# Changing a helical minibinder against a DUF1844 protein

The target was a DUF1844 domain-containing protein from an unclassified Candidatus Omnitrophota organism, possibly a single domain of it: MKQDKDIRFTEKKVDSSWKEHIVASQSTDPEPSQQTQKVATSKIFLSLVQSLGIQALMHLGAIPNPMTNETEVNHEAAKEAIDLLMTLRDKTSGNLSPEEQKILDSLLSELQIKFSQSV

The starting binder was a minibinder of 91 residues: SKEKLRRMAQMYMSAGDNLMRLAEDMGSGDEDIERELEETFENMMSNFSDFMDEAEEADDDDEEELKDLLRDVLRNRRRLTRLFIRLMESA

Folding the sequences together gives this model.
């Protein structure tokens, strides 16, 4: 029933239809591990990580802001996204596959370098 | 373009929903912060719904209204981020 409604589910009452508009890329980076029981949760987590990384890059001026079609820098917003990523890394410590951990660590390293270079 | 703005709004909402799911999974924390999270997410959902309605009706000429609505979505998404960090620090 809910799946059949087009955009009507985007009304303020329910939040379900906007999830269907999320093209949060299913990252194709990690191959499906042999044990996939955490794949759905891992995809949600990595999708969030990717989204926050993109937002941080936008706020660091590395990619254009669609609202202005220009690169612009907002160090405060970039720091917020980076801080959230660090918080997620701390709270998921020990619960990620080695490959997922590497992806998160690599993203954070790049963002922190770019942040320090832009300030 | 309108398509880029819609994708950006969808990205913000996906991040917000995933934050709320993680907050629920943690299950403990300051009740006041959790209430603020829920209120902020509800406002964000309302902003997103208004954005999607406008994007469906608007011509390409109406990007300024879409940008205003997107700014509201972004403002609430940033507030969610700050609240989530505070919740994690309180736990």
């Amino acid at each position: 029933m809910k799946q059949d409604k087009d955009i009507r589910f985007t009304e303020k009452k329910v939040d379900s239809s906007w999830k269907e508009h999320i093209v949060a890329s299913q990252s194709t980076d990690p191959e499906p591990s042999q044990q996939t029981q955490k794949v759905a949760t891992s995809k949600i987590f990595l999708s969030l990580v990717q989204s926050l990384g993109i937002q941080a890059l936008m706020h660091l001026g590395a990619i254009p802001n669609p609202m202005t079609n220009e690169t612009e820098v907002n160090h405060e917003a970039a720091k917020e996204a980076i801080d959230l990523l660090m918080t997620l890394r701390d709270k998921t410590s020990g619960n990620l596959s080695p490959e997922e951990q590497k992806i998160l660590d690599s993203l954070l390293s790049e963002l922190q370098i770019k942040f320090s270079q832009s300030v | 373009s309108k398509e880029k703005l819609r994708r950006m709004a969808q990205m913000y909402m996906s991040a917000g929903d995933n934050l709320m799911r993680l907050a629920e999974d943690m299950g403990s924390g300051d009740e006041d912060i959790e209430r603020e999270l829920e209120e902020t997410f509800e406002n964000m959902m309302s902003n997103f719904s208004d954005f999607m309605d406008e994007a469906e009706e608007a011509d390409d000429d109406d990007e300024e209204e879409l940008k205003d609505l997107l700014r509201d979505v972004l403002r609430n998404r940033r507030r969610l981020t700050r609240l989530f960090i505070r919740l994690m620090e309180s736990a």

The site was mostly helical. The binder's first and third helices lay across target residues that included hydrophobic Ile44, Leu48, Met58 and Leu84, polar Gln55 and acidic Glu80, and reached a loop bearing Pro66 and Met67. Nothing was tested at the bench, so every structure and every effect on binding is a model's prediction. Each variant was built on, and compared with, the best design so far, called the parent.

## p.Met88Leu

Binder Met88, in helix 3, rested against target Thr87 and Lys91. With p.Met88Leu in place, predicted affinity for the target worsened. The model could not place the variant with confidence, leaving no contacts to explain the loss. Leucine is shorter and less flexible than methionine, which may have mattered in this parent.

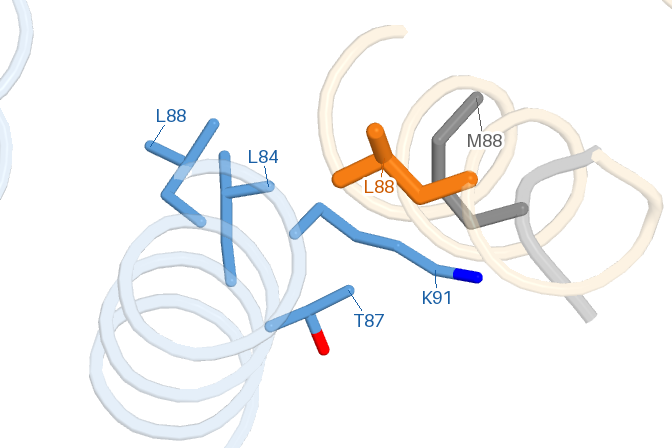
The p.Met88Leu change beside target Thr87 and Lys91, with the old side chain gray, the new one orange and target residues blue. These views use one predicted model apiece and draw its polar contacts as dashes; the text follows the consensus of the predictions, so the two can differ.

## p.Ser14Tyr

Binder Ser14, in helix 1, only grazed target Ser47. With p.Ser14Tyr, the binder ended up binding worse in the model. No reliable complex emerged, perhaps because a large ring had too little room where a small serine had been.

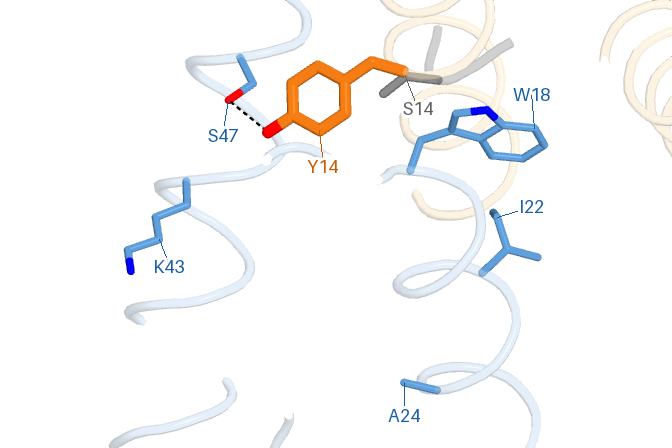
The p.Ser14Tyr change near target Lys43 and Ser47.

## p.Met26Ile, p.Met45Val, p.Leu74Met and p.Arg78Val

Binder Met26 touched target Lys91, while binder Arg78 lay against target Ala77 and formed a salt bridge with Glu80. Binder Met45 and Leu74 had no consistent target contacts. Our calculations indicated that these four changes disfavored complex formation. The binding orientation became uncertain. Valine cannot form a salt bridge, making position 78 a plausible cause, but its effect was not separated from the others.

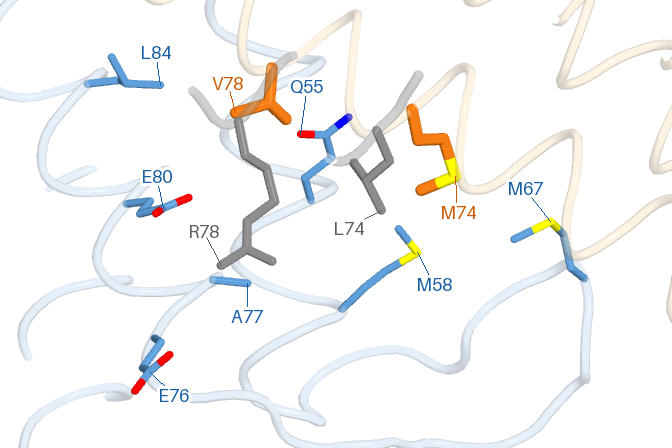
The p.Arg78Val and p.Leu74Met changes, with target residues including Gln55, Ala77 and Glu80.

## p.Lys4Tyr, p.Gln10His, p.Asp53Thr and p.Met88Leu

Binder Lys4 brushed target Pro66, and binder Met88 met target Thr87 and Lys91. Binder Gln10 and Asp53 made no lasting contact. This variant was predicted to bind less avidly than the parent, and it could not be positioned reliably. Since p.Met88Leu had already fared poorly alone, the result said little about the other three changes.

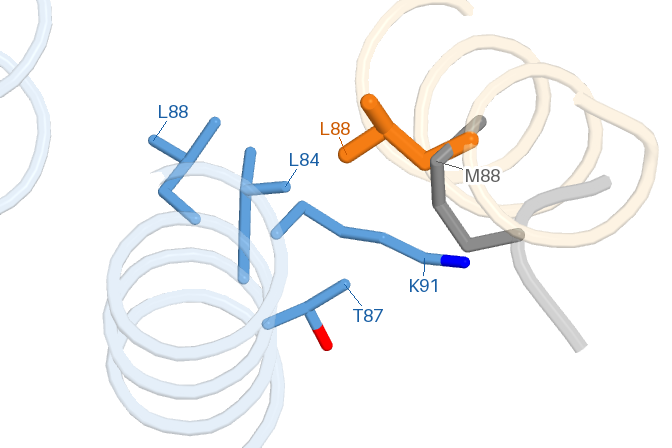
The p.Met88Leu change among target Leu84, Thr87, Leu88 and Lys91.

## p.Met8Tyr

Binder Met8, in helix 1, sat against target Met58 and Pro66. With p.Met8Tyr, the modelled binder appeared to bind far more tightly, and this variant became the parent.

Tyr8 kept both contacts and added target Met67. Nearby, binder Lys4 gained a hydrogen bond to target Asn69, while binder Leu5 lost touch with Pro66. Aromatic rings pack well against proline and methionine, so the broad, rigid tyrosine probably filled the space between the target's helix and loop better than a slender chain had.

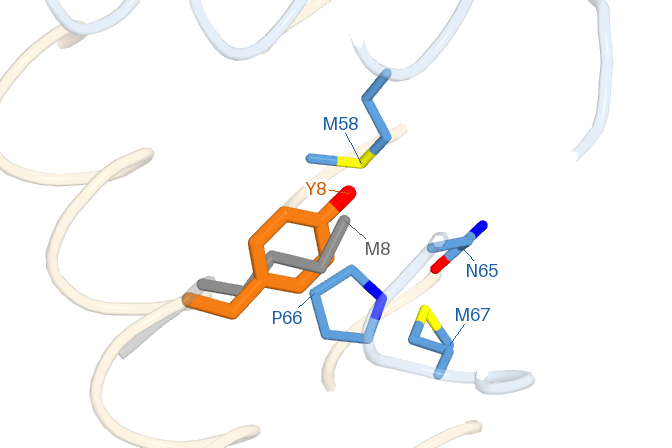
The p.Met8Tyr change beside target Met58, Asn65, Pro66 and Met67.

## p.Ile85Leu

Binder Ile85, in helix 3, packed against target Asp83 and Leu84. After p.Ile85Leu, computed affinity fell sharply. Leucine touched the same two residues, so the contacts did not explain the drop. The two side chains are equal in size but branch at different carbons, and a subtle difference in fit may have been responsible.

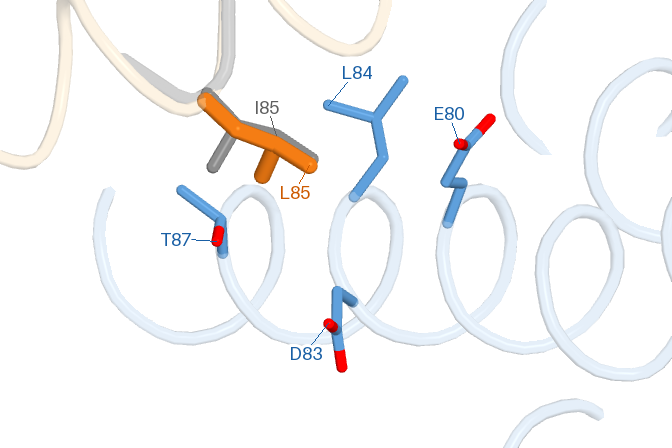
The p.Ile85Leu change near target Asp83 and Leu84, with the parent laid onto the variant's pose.

## p.Tyr8His, p.Arg77Glu, p.Phe84Tyr and p.Ile85Met

Binder Tyr8 contacted target Met58, Pro66 and Met67, and binder Arg77 hydrogen-bonded to target Gln55. Binder Phe84 lay on target Leu84 and Leu88, and binder Ile85 on target Asp83 and Leu84. As for this combination, the model had it binding much worse.

The binder moved on the target. His8 retained only target Pro66, and Tyr84 only target Leu84. Glu77 still bonded to target Gln55, and Met85 additionally reached target Thr87. More polar rings at positions 8 and 84 may have suited their hydrophobic partners poorly, though neither was tried alone.

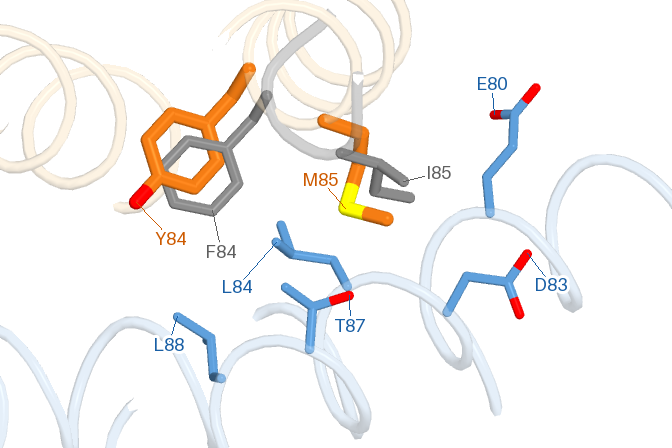
The p.Ile85Met and p.Phe84Tyr changes facing target Asp83, Leu84, Thr87 and Leu88.

## p.Tyr12Asn, p.Lys67Met, p.Leu70Phe and p.Ala91Ile

Binder Tyr12 leaned on target Gln55. Binder Lys67 and Leu70 both touched target Met67, with the lysine also hydrogen-bonding to its backbone. The binder's terminal Ala91 had no stable contact. The calculations indicated that this set strongly disfavored complex formation, and they gave no trustworthy pose. Losing the lysine's hydrogen-bond donor, crowding the loop with phenylalanine or removing the tyrosine ring could each have contributed.

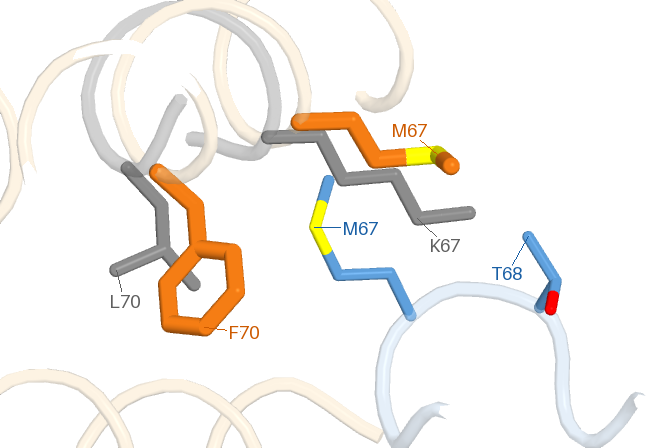
The p.Lys67Met and p.Leu70Phe changes beside target Met67 and Thr68.

## p.Arg82Tyr

Binder Arg82, in helix 3, lay against target Glu80 and formed a salt bridge with it. The binder with p.Arg82Tyr was expected to bind far less avidly than the parent. Tyr82 found no steady partner, and the pose shifted. A neutral ring apparently could not replace a long, positively charged side chain opposite the glutamate.

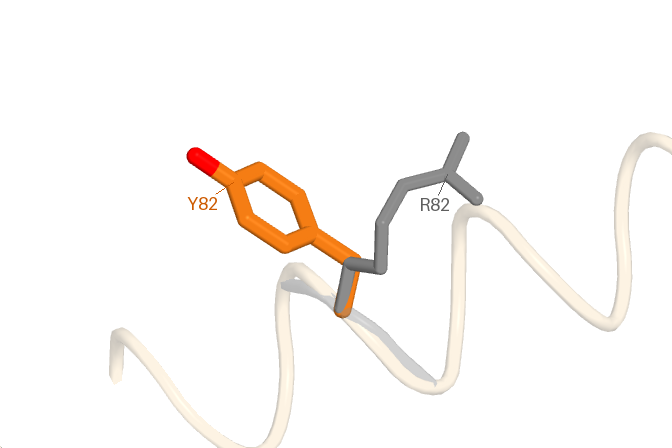
The p.Arg82Tyr change, with the parent laid onto the variant's pose and no target residue near enough to draw.

## p.Leu5Tyr

Binder Leu5, near the start of helix 1, touched target Met67. With p.Leu5Tyr, the binder appeared in the model to bind much less tightly. Its placement was too uncertain to yield contacts. With Tyr8 already against this loop, a second bulky ring may have crowded it.

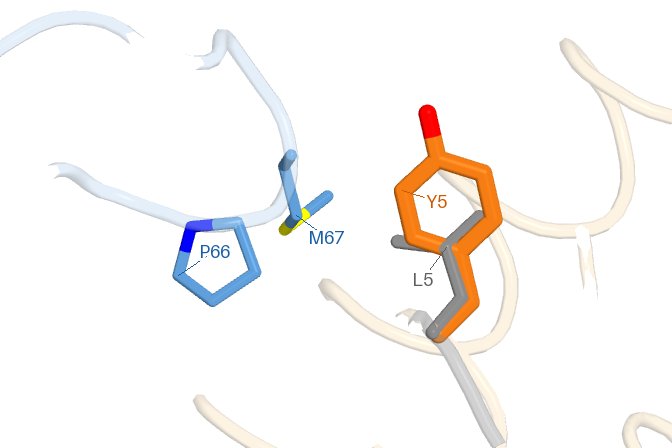
The p.Leu5Tyr change near target Pro66 and Met67, with the variant laid onto the parent's pose.

## p.Asn18Asp, p.Leu19Met, p.Arg77His and p.Met88Leu

Binder Asn18 contacted target Ile44 and Leu48, and binder Leu19 target Leu48 and Leu84. Binder Arg77 hydrogen-bonded to target Gln55. Binder Met88 touched target Thr87 and Lys91, with a backbone hydrogen bond to the latter. Predicted affinity improved with these four changes, and all were carried into the new parent.

Asp18 kept its packing and added hydrogen bonds to target Ser47 and the backbone of Leu48. Met19 kept the same partners, while His77 both bonded to and packed against target Gln55. Binder Leu88 retained Thr87 and the backbone bond, and met target Leu88, which binder Phe84 no longer touched.

The added hydrogen bonds and packing may explain the gain, but no single change could be credited. Notably, p.Met88Leu had been unfavorable in the starting design, so a change that loses in one setting can belong to a better design in another.

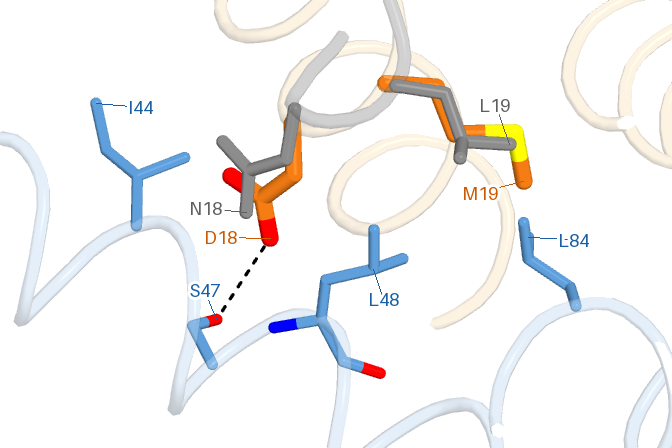
The p.Asn18Asp and p.Leu19Met changes facing target Ile44, Ser47, Leu48 and Leu84.

## p.Arg82Asp

Binder Arg82 still formed its salt bridge with target Glu80. With p.Arg82Asp, the binder ended up binding far worse in the calculations. Asp82 made no persistent contact, and binder Arg78 moved its packing from target Ala77 to Glu80. Aspartate would be expected to repel glutamate, but neutral tyrosine had also done badly, so the lost salt bridge was the likelier common cause.

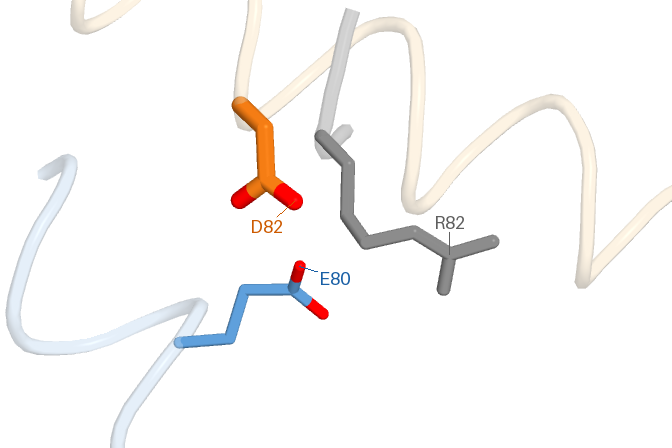
The p.Arg82Asp change opposite target Glu80.

## p.Tyr8Phe, p.Tyr12Met, p.Lys67Arg and p.Arg71Asn

Binder Tyr8 spanned target Met58, Pro66 and Met67, and binder Tyr12 touched target Gln55. Binder Lys67 and Arg71 flanked target Met67, the lysine bonding to its backbone. Our calculations indicated that these changes heavily disfavored the complex.

In the shifted pose, Phe8 touched target Ile54 and Met58 but had left the loop, and Met12 met target Ser51 and Gln55. Arg67 and Asn71 hardly reached the target. A weaker hold on the loop was a likely cause, although this variant could not show whether the hydroxyl of Tyr8 mattered by itself.

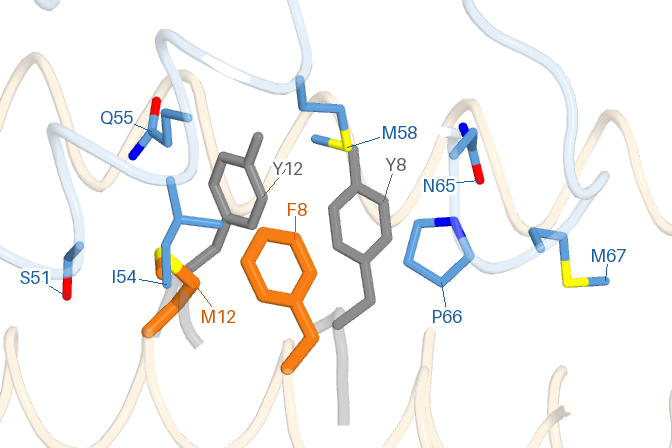
The p.Tyr8Phe and p.Tyr12Met changes, with target residues including Gln55, Met58, Pro66 and Met67.

## p.Met11Phe, p.Asp17Arg, p.Leu22Val and p.Ile85Ala

Binder Met11 touched target Ile54, binder Leu22 target Ile44, and binder Ile85 target Asp83 and Leu84. Binder Asp17 had no regular partner. This variant was predicted to bind about as avidly as the parent, which was kept.

Phe11 spread over target Ser51, Ile54 and Gln55, and Val22 switched to target Phe45 and Leu48. Ala85 kept only target Leu84, and Arg17 stayed unengaged. Gains and losses may have cancelled. That alanine was tolerated here showed that isoleucine at position 85 was not essential in every modelled setting.

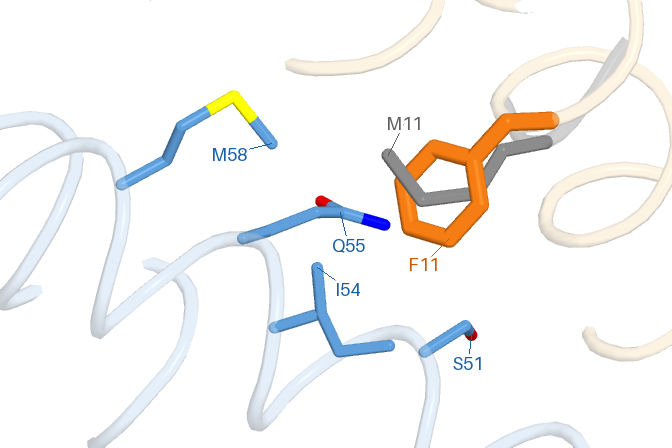
The p.Met11Phe change against target Ser51, Ile54, Gln55 and Met58.

## p.Leu5Ala

Binder Leu5 rested on target Met67. With p.Leu5Ala, the modelled binder appeared to bind far less tightly. Ala5 touched target Pro66 and Met67, but the pose changed: binder Tyr8 lost target Met67, and binder Asp18 lost target Leu48. As both a larger and a smaller residue had done poorly, leucine probably helped set the spacing between helix 1 and the loop.

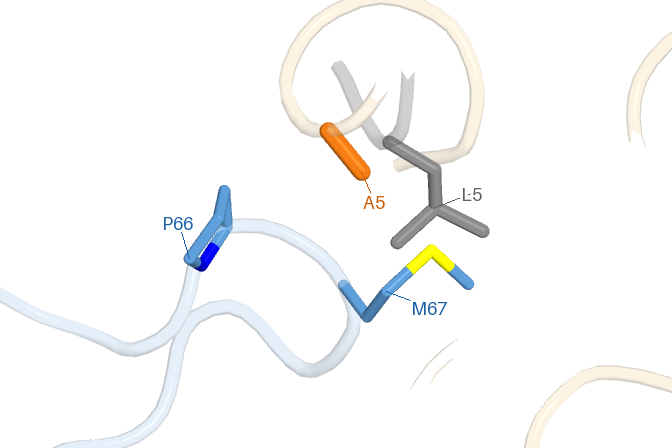
The p.Leu5Ala change beside target Pro66 and Met67.

## p.Asp18Asn, p.Arg21Ile, p.Arg82Asp and p.Ile85Val

Binder Asp18 packed against target Ile44 and Leu48 and hydrogen-bonded to Ser47 and the Leu48 backbone. Binder Arg21 touched target Ile44, binder Arg82 paired with target Glu80, and binder Ile85 met target Asp83 and Leu84. Computed affinity worsened greatly with this set.

Asn18 kept target Ile44 and Ser47 but lost Leu48, while Ile21 stayed on Ile44. Val85 kept only target Leu84, and Asp82 again had no partner. Because p.Arg82Asp alone had caused a large predicted loss, it could account for this one.

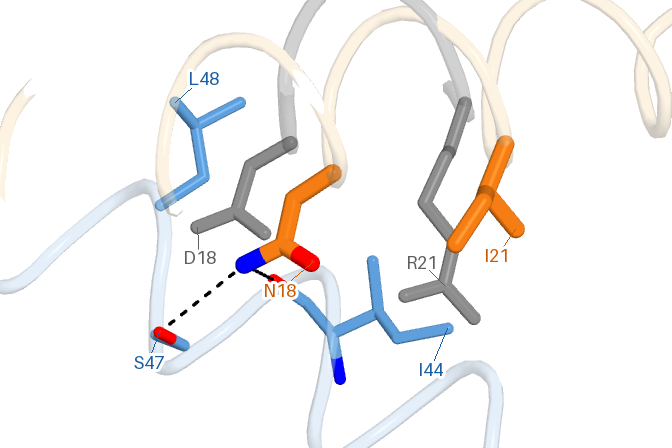
The p.Asp18Asn and p.Arg21Ile changes near target Ile44, Ser47 and Leu48.

## The final design

The best design carried p.Met8Tyr, p.Asn18Asp, p.Leu19Met, p.Arg77His and p.Met88Leu. It was predicted to bind far better than the starting binder, with a confidently modelled interface.

Its sequence was: SKEKLRRYAQMYMSAGDDMMRLAEDMGSGDEDIERELEETFENMMSNFSDFMDEAEEADDDDEEELKDLLRDVLRNHRRLTRLFIRLLESA

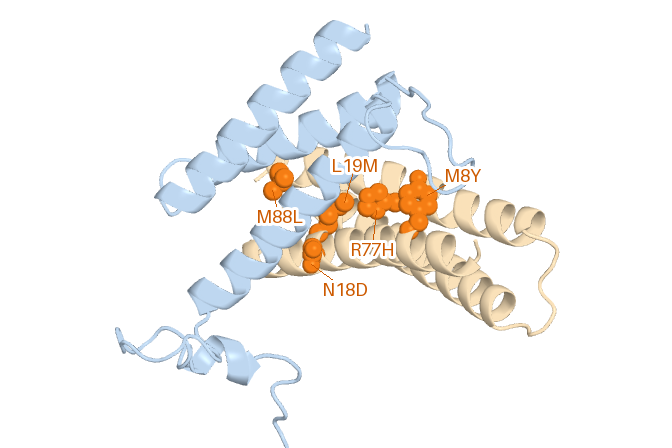
The final complex, with the target pale blue, the binder pale orange and side chains that differ from the start as orange spheres.

## What this target wants from a binder

The predictions most clearly favored tyrosine at binder position 8, against target Met58, Pro66 and Met67, mid-sized leucine at position 5, and arginine at position 82, opposite target Glu80. Binder Lys67, Leu70 and Arg71 also held the loop, and binder Arg78 supplied another salt bridge to Glu80, though these were only changed in groups.

Across the target's helices, the models favored hydrophobic packing by binder Met19, Phe84, Ile85 and Leu88 around target Leu48, Leu84 and Leu88. They also favored hydrogen bonds from binder Asp18 to target Ser47 and from binder His77 to target Gln55, with the changes at 18, 19, 77 and 88 supported only as a set.

The predictions argued against tyrosine at binder positions 5 and 14, alanine at 5, leucine at 85, removing the positive charge at 82, and any set of changes that loosened the hold on the target's loop.